Side-chain recognition between a minibinder and a Nocardioides polyketide cyclase family protein

The target is a Nocardioides protein of the polyketide cyclase / dehydrase and lipid transport family, or possibly one domain of it: MVLELASSRTYPVSVEHAYDIVLPMPLAELLSQRYAVFPAVREVRDQQGAWGSVGQTRTIELADGGSIRETLTRVERPHSFGYRLSDVTGPMKPFVTEVAGRWSFEPAGTGVRITWAWTVHPRGRLGRLAMPVFARMWTGYARHALERIEGVLVP

The starting design is an 81-residue minibinder: WVRDKNGTESTRLVLSEAEKQARLDTFAEEFGGEPGFEEGLAVYARALSIDPEDPEAEAVFVEIFGIMNRLIAQKARRLAQ

The predicted pose of the binder on its target:
Amino acid sequence: MVLELASSRTYPVSVEHAYDIVLPMPLAELLSQRYAVFPAVREVRDQQGAWGSVGQTRTIELADGGSIRETLTRVERPHSFGYRLSDVTGPMKPFVTEVAGRWSFEPAGTGVRITWAWTVHPRGRLGRLAMPVFARMWTGYARHALERIEGVLVP
Amino acid sequence: WVRDKNGTESTRLVLSEAEKQARLDTFAEEFGGEPGFEEGLAVYARALSIDPEDPEAEAVFVEIFGIMNRLIAQKARRLAQ
Repeated sequence: MVLELASSRTYPVSVEHAYDIVLPMPLAELLSQRYAVFPAVREVRDQQGAWGSVGQTRTIELADGGSIRETLTRVERPHSFGYRLSDVTGPMKPFVTEVAGRWSFEPAGTGVRITWAWTVHPRGRLGRLAMPVFARMWTGYARHALERIEGVLVP
Repeated sequence: WVRDKNGTESTRLVLSEAEKQARLDTFAEEFGGEPGFEEGLAVYARALSIDPEDPEAEAVFVEIFGIMNRLIAQKARRLAQ
């Protein structure tokens, strides 16, 4: 059974502007603040060219020493993009097999509502034990990221 | 969806008391009899119920993942013998 998570925030900028800033945003800038066992991103490696083409992959190096492989799976400018996280390392490895992530950009008056969503694939019974706590940590982690985006879009 | 005080809306996983008990029972099935099980169960129960905005919540989440990883490793060593 998968865990569905989403966090959302509204910003006073156009959909196209928000999309074009968020999709290529350096992950170490976006995910700069740890929450519980969810580490900040330290750097990205193995990225060939600007991030934005379906099929691109990169390795995310985490501040806790772990890494994750990211594959960009969907790009539908200016409304959404999606990715898959695999090869999970670190404290979450016993509990999670992969994550499918999605960012959505919807008009909100003259601004935009940005939604960050995860579909989390738990690893067996241990994963099921972890999922309620995982969900609670995600909320804190995603809030930080969405607040960071506000600082970039609305300086 | 739940809106926090800073204007972020998030999905909220809300467990009924029965669902929390089912998770506690599963924890006991997985780790019962292991050294540290009783401490782990207490921390897990806290992690399932603590308000995420409680200033102690983050530490509780870190603690339970540390405990679970330790219990997993202990159990694996015991079962390999």

The binder's opening loop runs along the target strand containing A6 to R9. Its three helices meet a helical stretch of the target, where nonpolar L126, L129, P132, V133 and M137 lie among R125, R128, R136 and R143, and the third also reaches target loops around A36 and F95. All structures and outcomes here are computed, and none is measured. Each trial alters the template, the best design so far.

The first trial is P52D, in the loop before the binder's third helix, where the proline rests against target R136. Against the template, the variant is predicted to bind better. Aspartate keeps the contact and adds a salt bridge, so the likely benefit is a negative partner for the arginine. P52D is carried forward.

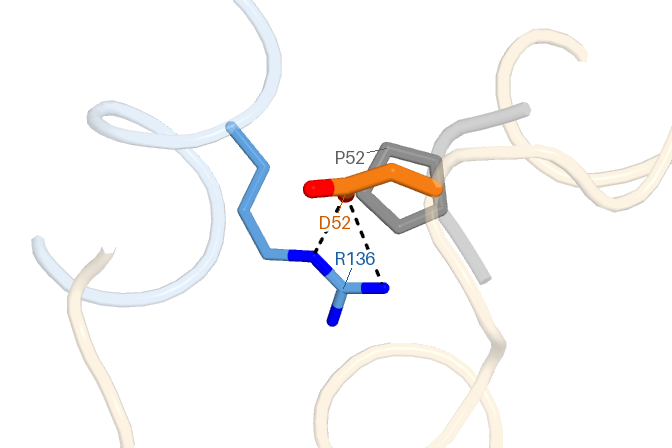
P52D beside target R136, with the old side chain gray, the new one orange and target residues blue. In every panel, a dashed line is a polar contact in that particular model; the discussion ignores those that don't recur across predictions.

Next comes E29R/Y44Q/E58D. Binder E29, in the first helix, pairs with target R125, and Y44, in the second, hydrogen-bonds to the backbone of target L129. E58, in the third, pairs with target R34, touches Y35 and bonds to the A36 backbone. Predicted binding after these substitutions is much weaker. Arginine brings like charge near R125, glutamine scarcely reaches L129, and the shorter aspartate trades R34 and A36 for R136. Any of these could contribute, and none is kept.

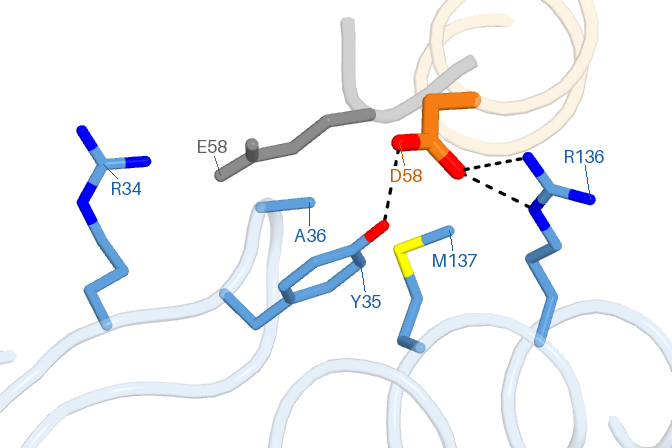
E58D with target R34, Y35, A36, R136 and M137.

F31P/E58A changes the same glutamate along with a first-helix phenylalanine that only grazes target L126 and L129. When the pair is introduced into the template, modelled binding is greatly weakened. Alanine touches target Y35 but loses the salt bridge and backbone hydrogen bond, while proline makes no lasting contact and may disturb its helix. Both explanations are plausible, and the template stands.

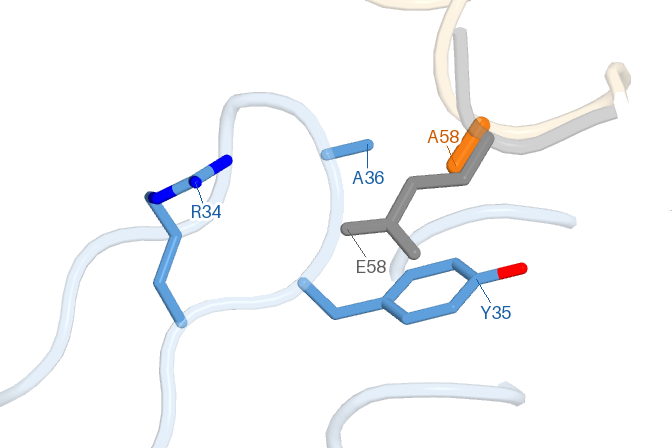
E58A with target R34, Y35 and A36.

T8I/E9R alters the opening loop. Binder T8 hydrogen-bonds to target R9 and touches R143, while binder E9 pairs with target R113 and bonds backbone to backbone with S8. The prediction is better than for the template. Isoleucine lies against target R9, R143 and L146, and the new arginine keeps the backbone bond without the salt bridge. Added nonpolar packing may outweigh the lost polar contacts, though the substitutions are not separated here. Both are adopted.

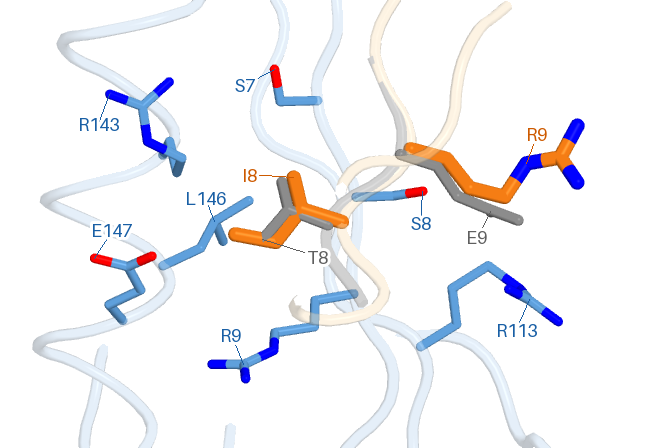
T8I/E9R with target S7, S8, R9, R113, R143, L146 and E147.

W1M/T26E/N69H touches three regions. The binder's terminal W1 contacts target A6, first-helix T26 contacts L129, and third-helix N69 bonds to the backbone of P91. Computed binding afterward is stronger. Methionine makes little contact, glutamate forms a salt bridge with target R128, and histidine keeps the backbone bond while settling against P91 and F95. Charge pairing and ring packing are both credible causes, and all three substitutions enter the template.

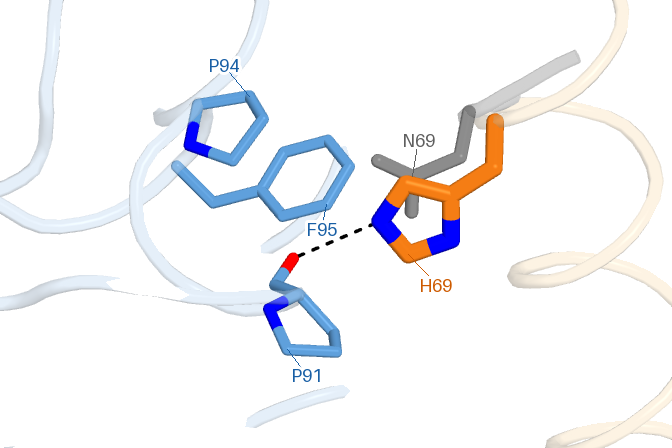
N69H with target P91, P94 and F95.

In S10D/F27H/F61M, the binder's loop serine hydrogen-bonds to target S7, first-helix F27 touches L129, and third-helix F61 sits among Y35, V133, R136 and M137. With these changes in the template, binding is predicted to weaken. Aspartate keeps the S7 bond and gains a salt bridge to target R143, but histidine only brushes L129, methionine loses Y35, and binder I8 leaves L146. The new ion pair apparently cannot offset the other changes, and the set is dropped.

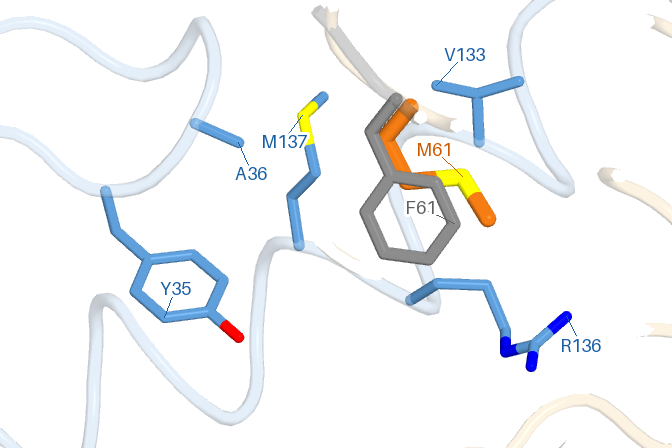
F61M with target Y35, A36, V133, R136 and M137.

I8V trims the binder isoleucine that lies against target R9, R143 and L146. Variant and template are predicted to be equivalent. Valine reaches the same residues, suggesting that a smaller branched, nonpolar side chain suffices. The template retains isoleucine.

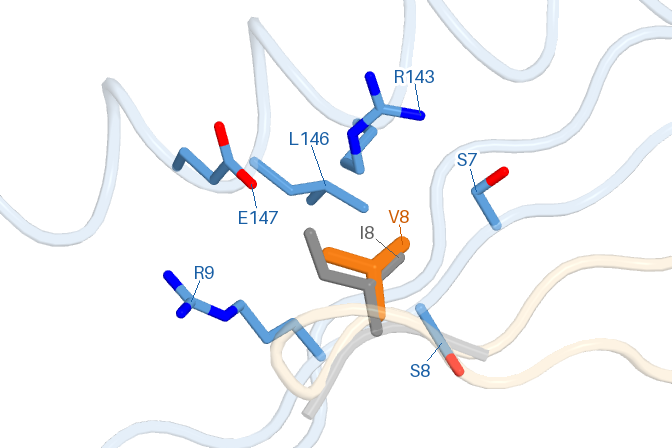
I8V with target S7, S8, R9, R143, L146 and E147.

E29R/F65Y changes the binder's partner for target R125 and a third-helix ring surrounded by target V37, M92, F95, A130, V133 and M137. Expected binding after the change is about the same. Arginine makes no lasting contact, while tyrosine keeps V37 and F95 and bonds to the P91 backbone. Neither is adopted. The E29 salt bridge looks dispensable, which shifts suspicion for the earlier E29R/Y44Q/E58D loss toward the other two positions.

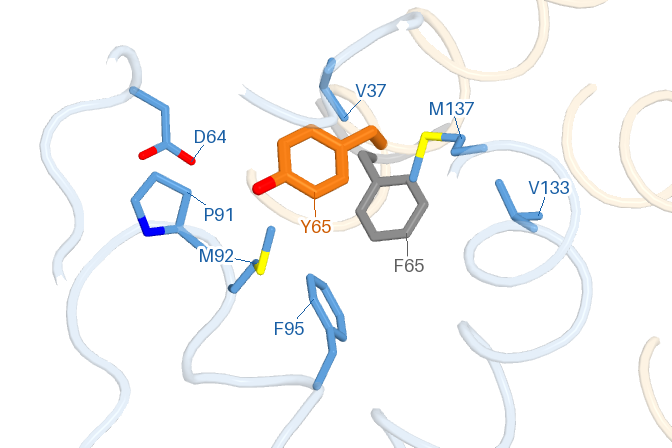
F65Y with target V37, D64, P91, M92, F95, V133 and M137.

R9E/E30L/F61D changes binder R9, held to target S8 through its backbone; first-helix E30, which pairs with R125 and touches L126 and L129; and F61, the ring beside V133, R136 and M137. On their introduction, predicted binding is essentially unchanged, and the template stays. The backbone bond survives, leucine touches only R125, and aspartate pairs with R136, perhaps compensating for the lost ring. The tolerated reversal at binder position 9 hints that T8I mattered more in the earlier gain.

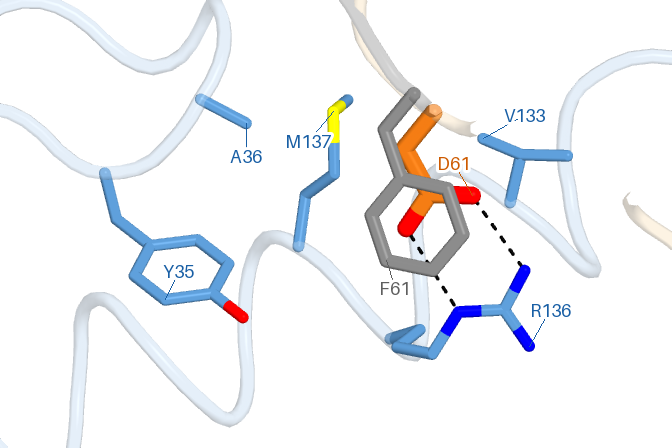
F61D with target Y35, A36, V133, R136 and M137.

V62I/F65L changes third-helix neighbors: V62 touches target A36 and V37, and F65 covers the nonpolar patch around F95. The modelled result matches the template, which is retained. Isoleucine keeps the valine's partners, and leucine still meets target V37, F95, V133 and M137. Aliphatic packing seems an adequate replacement for the ring.

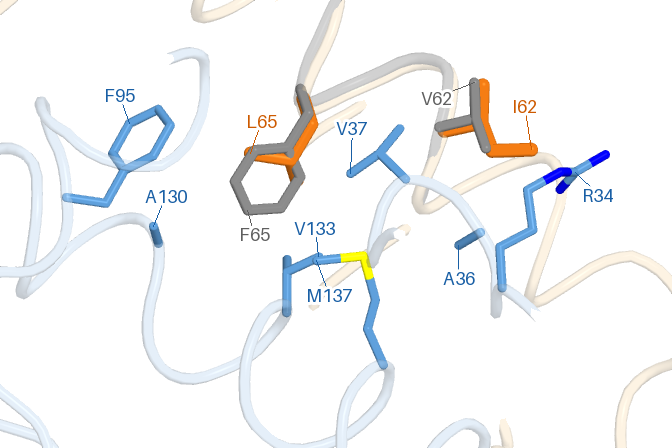
V62I/F65L with target R34, A36, V37, F95, A130, V133 and M137.

F27Y adds a hydroxyl to the binder ring that rests on target L129. Computed binding after F27Y is the same, and the phenylalanine stays. Tyrosine makes only glancing contact with L129, so close packing here appears to contribute little.

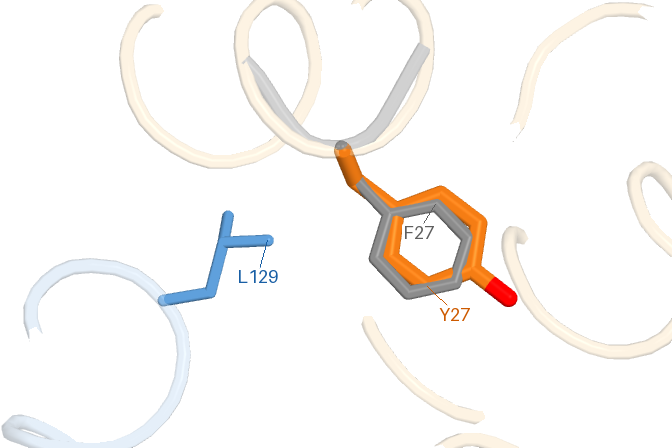
F27Y beside target L129.

E30M/F31H/F65N replaces a binder glutamate paired with target R125, the ring now touching L126, and the ring in the patch around F95. When these enter the template, binding is predicted to change little, and they are set aside. Methionine touches R125 and L126, histidine grazes L126, and asparagine retains only V37. Binder E26 picks up a salt bridge to R125, possibly covering for E30, but the contacts do not explain why so much lost packing is tolerated.

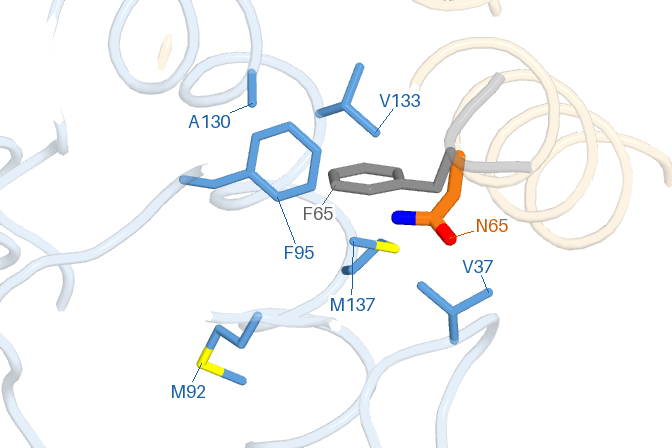
F65N with target V37, M92, F95, A130, V133 and M137.

In N6D/V62S, the binder's loop asparagine hydrogen-bonds to target E147 and, through its backbone, to target R9, while V62 meets A36 and V37. The prediction is level with the template, which stands. Aspartate keeps only the backbone bond, and serine hardly reaches either partner. Neither original side chain seems essential.

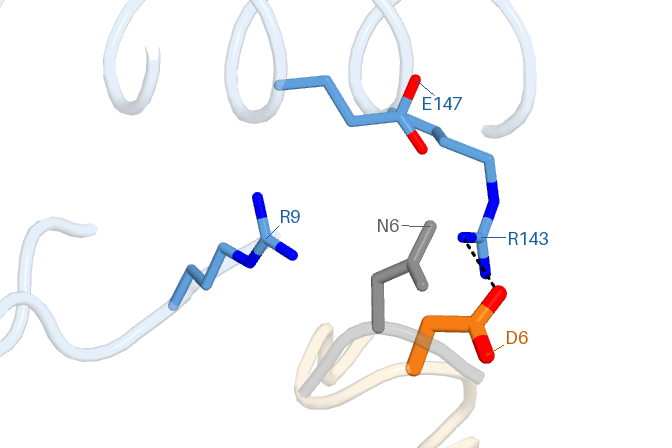
N6D with target R9, R143 and E147.

E26N neutralizes the binder glutamate paired with target R128. Predicted binding afterward is about the same, and E26 remains. Asparagine loses the salt bridge and merely skims target R125 and L129. That bridge is therefore an unlikely sole cause of the W1M/T26E/N69H gain, leaving the other two substitutions as candidates.

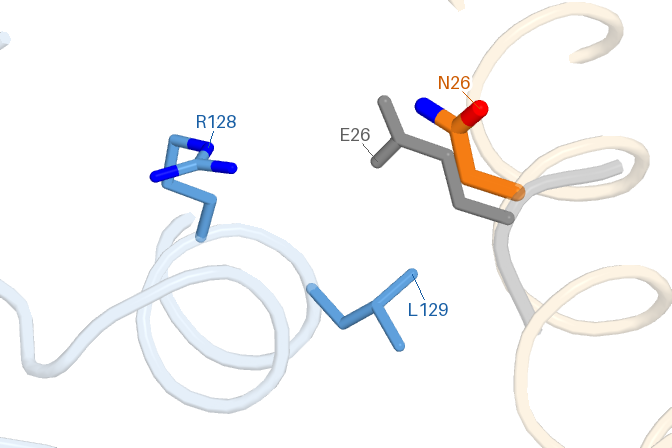
E26N with target R128 and L129.

N6K/E30L changes the binder's hydrogen-bond partner for target E147 and its glutamate beside R125, L126 and L129. With both introduced, expected binding is essentially unchanged, and neither is kept. Lysine preserves the backbone bond to target R9 but does not pair with E147, and leucine lies against R125 and L129. Binder E26 again takes up R125, suggesting that neighboring acids can stand in for each other.

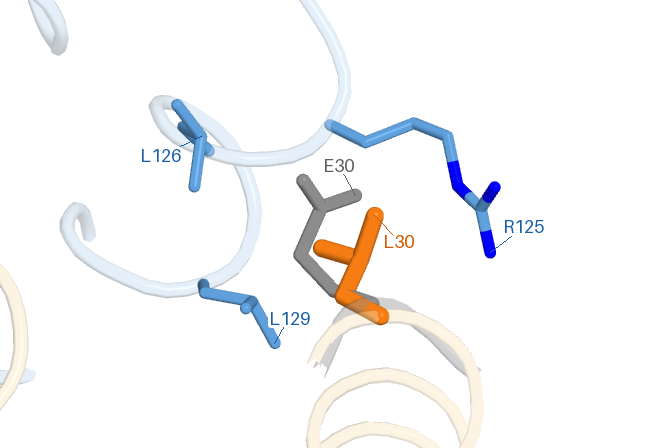
E30L with target R125, L126 and L129.

M1F/S10D/F31V changes the binder's loosely engaged first residue, the serine bonded to target S7, and the ring on target L126. The variant is predicted to be far worse than the template and is discarded. Phenylalanine touches target P12, aspartate keeps S7 and meets T139, and valine has no lasting contact. Both trials containing S10D lose ground and pull binder I8 from target L146. Valine, like proline earlier, also abandons L126, whereas the tolerated histidine still grazes it. Both positions are suspects, but neither is isolated.

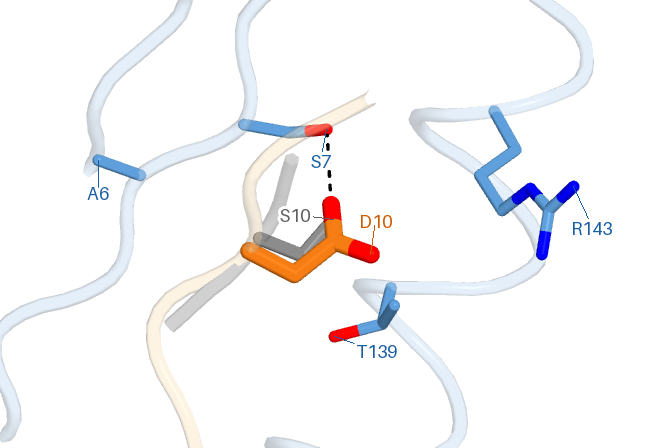
S10D with target A6, S7, T139 and R143.

E29D/F65V shortens the binder glutamate paired with target R125 and shrinks the ring beside target F95. Modelled binding after these substitutions is the same, so the template holds. Aspartate preserves the salt bridge, and valine reaches only target V37 and M137. Despite its broad contact, position 65 again appears undemanding.

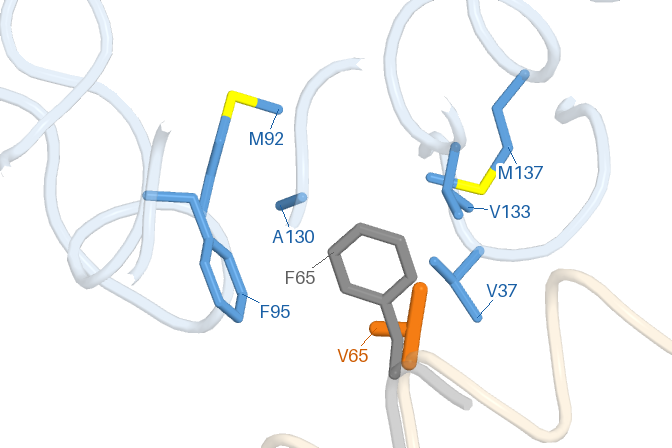
E29D/F65V with target V37, M92, F95, A130, V133 and M137.

The best design overall carries W1M/T8I/E9R/T26E/P52D/N69H and is predicted to bind far better than the start, with a confidently modelled interface: MVRDKNGIRSTRLVLSEAEKQARLDEFAEEFGGEPGFEEGLAVYARALSIDDEDPEAEAVFVEIFGIMHRLIAQKARRLAQ

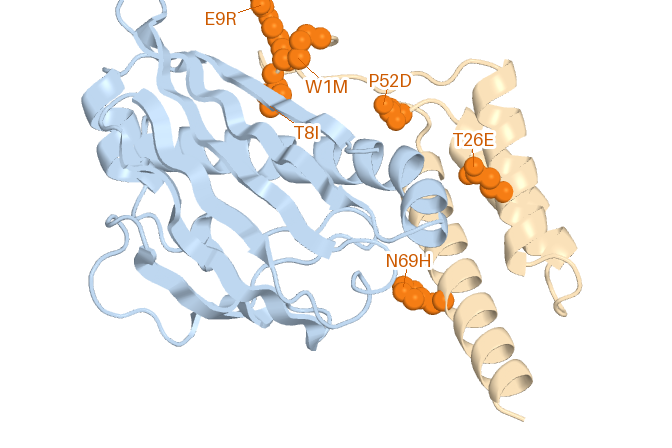
The final complex, with the target pale blue, the binder pale orange and side chains that differ from the start as orange spheres.

The predictions favor an acid at binder position 52 facing target R136, the only gain traced to a single substitution. They also favor isoleucine or valine at binder position 8, against target R9, R143 and L146, and a design with histidine at 69, against target P91 and F95, although both gains come with other changes. Backbone hydrogen bonds hold the opening loop to the target strand, and binder position 9 accepts either charge.

Binder F61, V62 and F65 cover much of the target's nonpolar surface, yet each can become smaller or polar in some combination without predicted loss. The acids at binder positions 26, 29 and 30 complement target R125 and R128, but none seems indispensable by itself. On evidence from combined substitutions, the predictions favor keeping binder E58 long enough to reach the target A36 backbone, Y44 bonded to the target L129 backbone, a ring at 31 near target L126, and serine at 10. The changes to avoid are those found only in weaker predicted binders, notably shortening E58, glutamine at 44, proline or valine at 31, and aspartate at 10.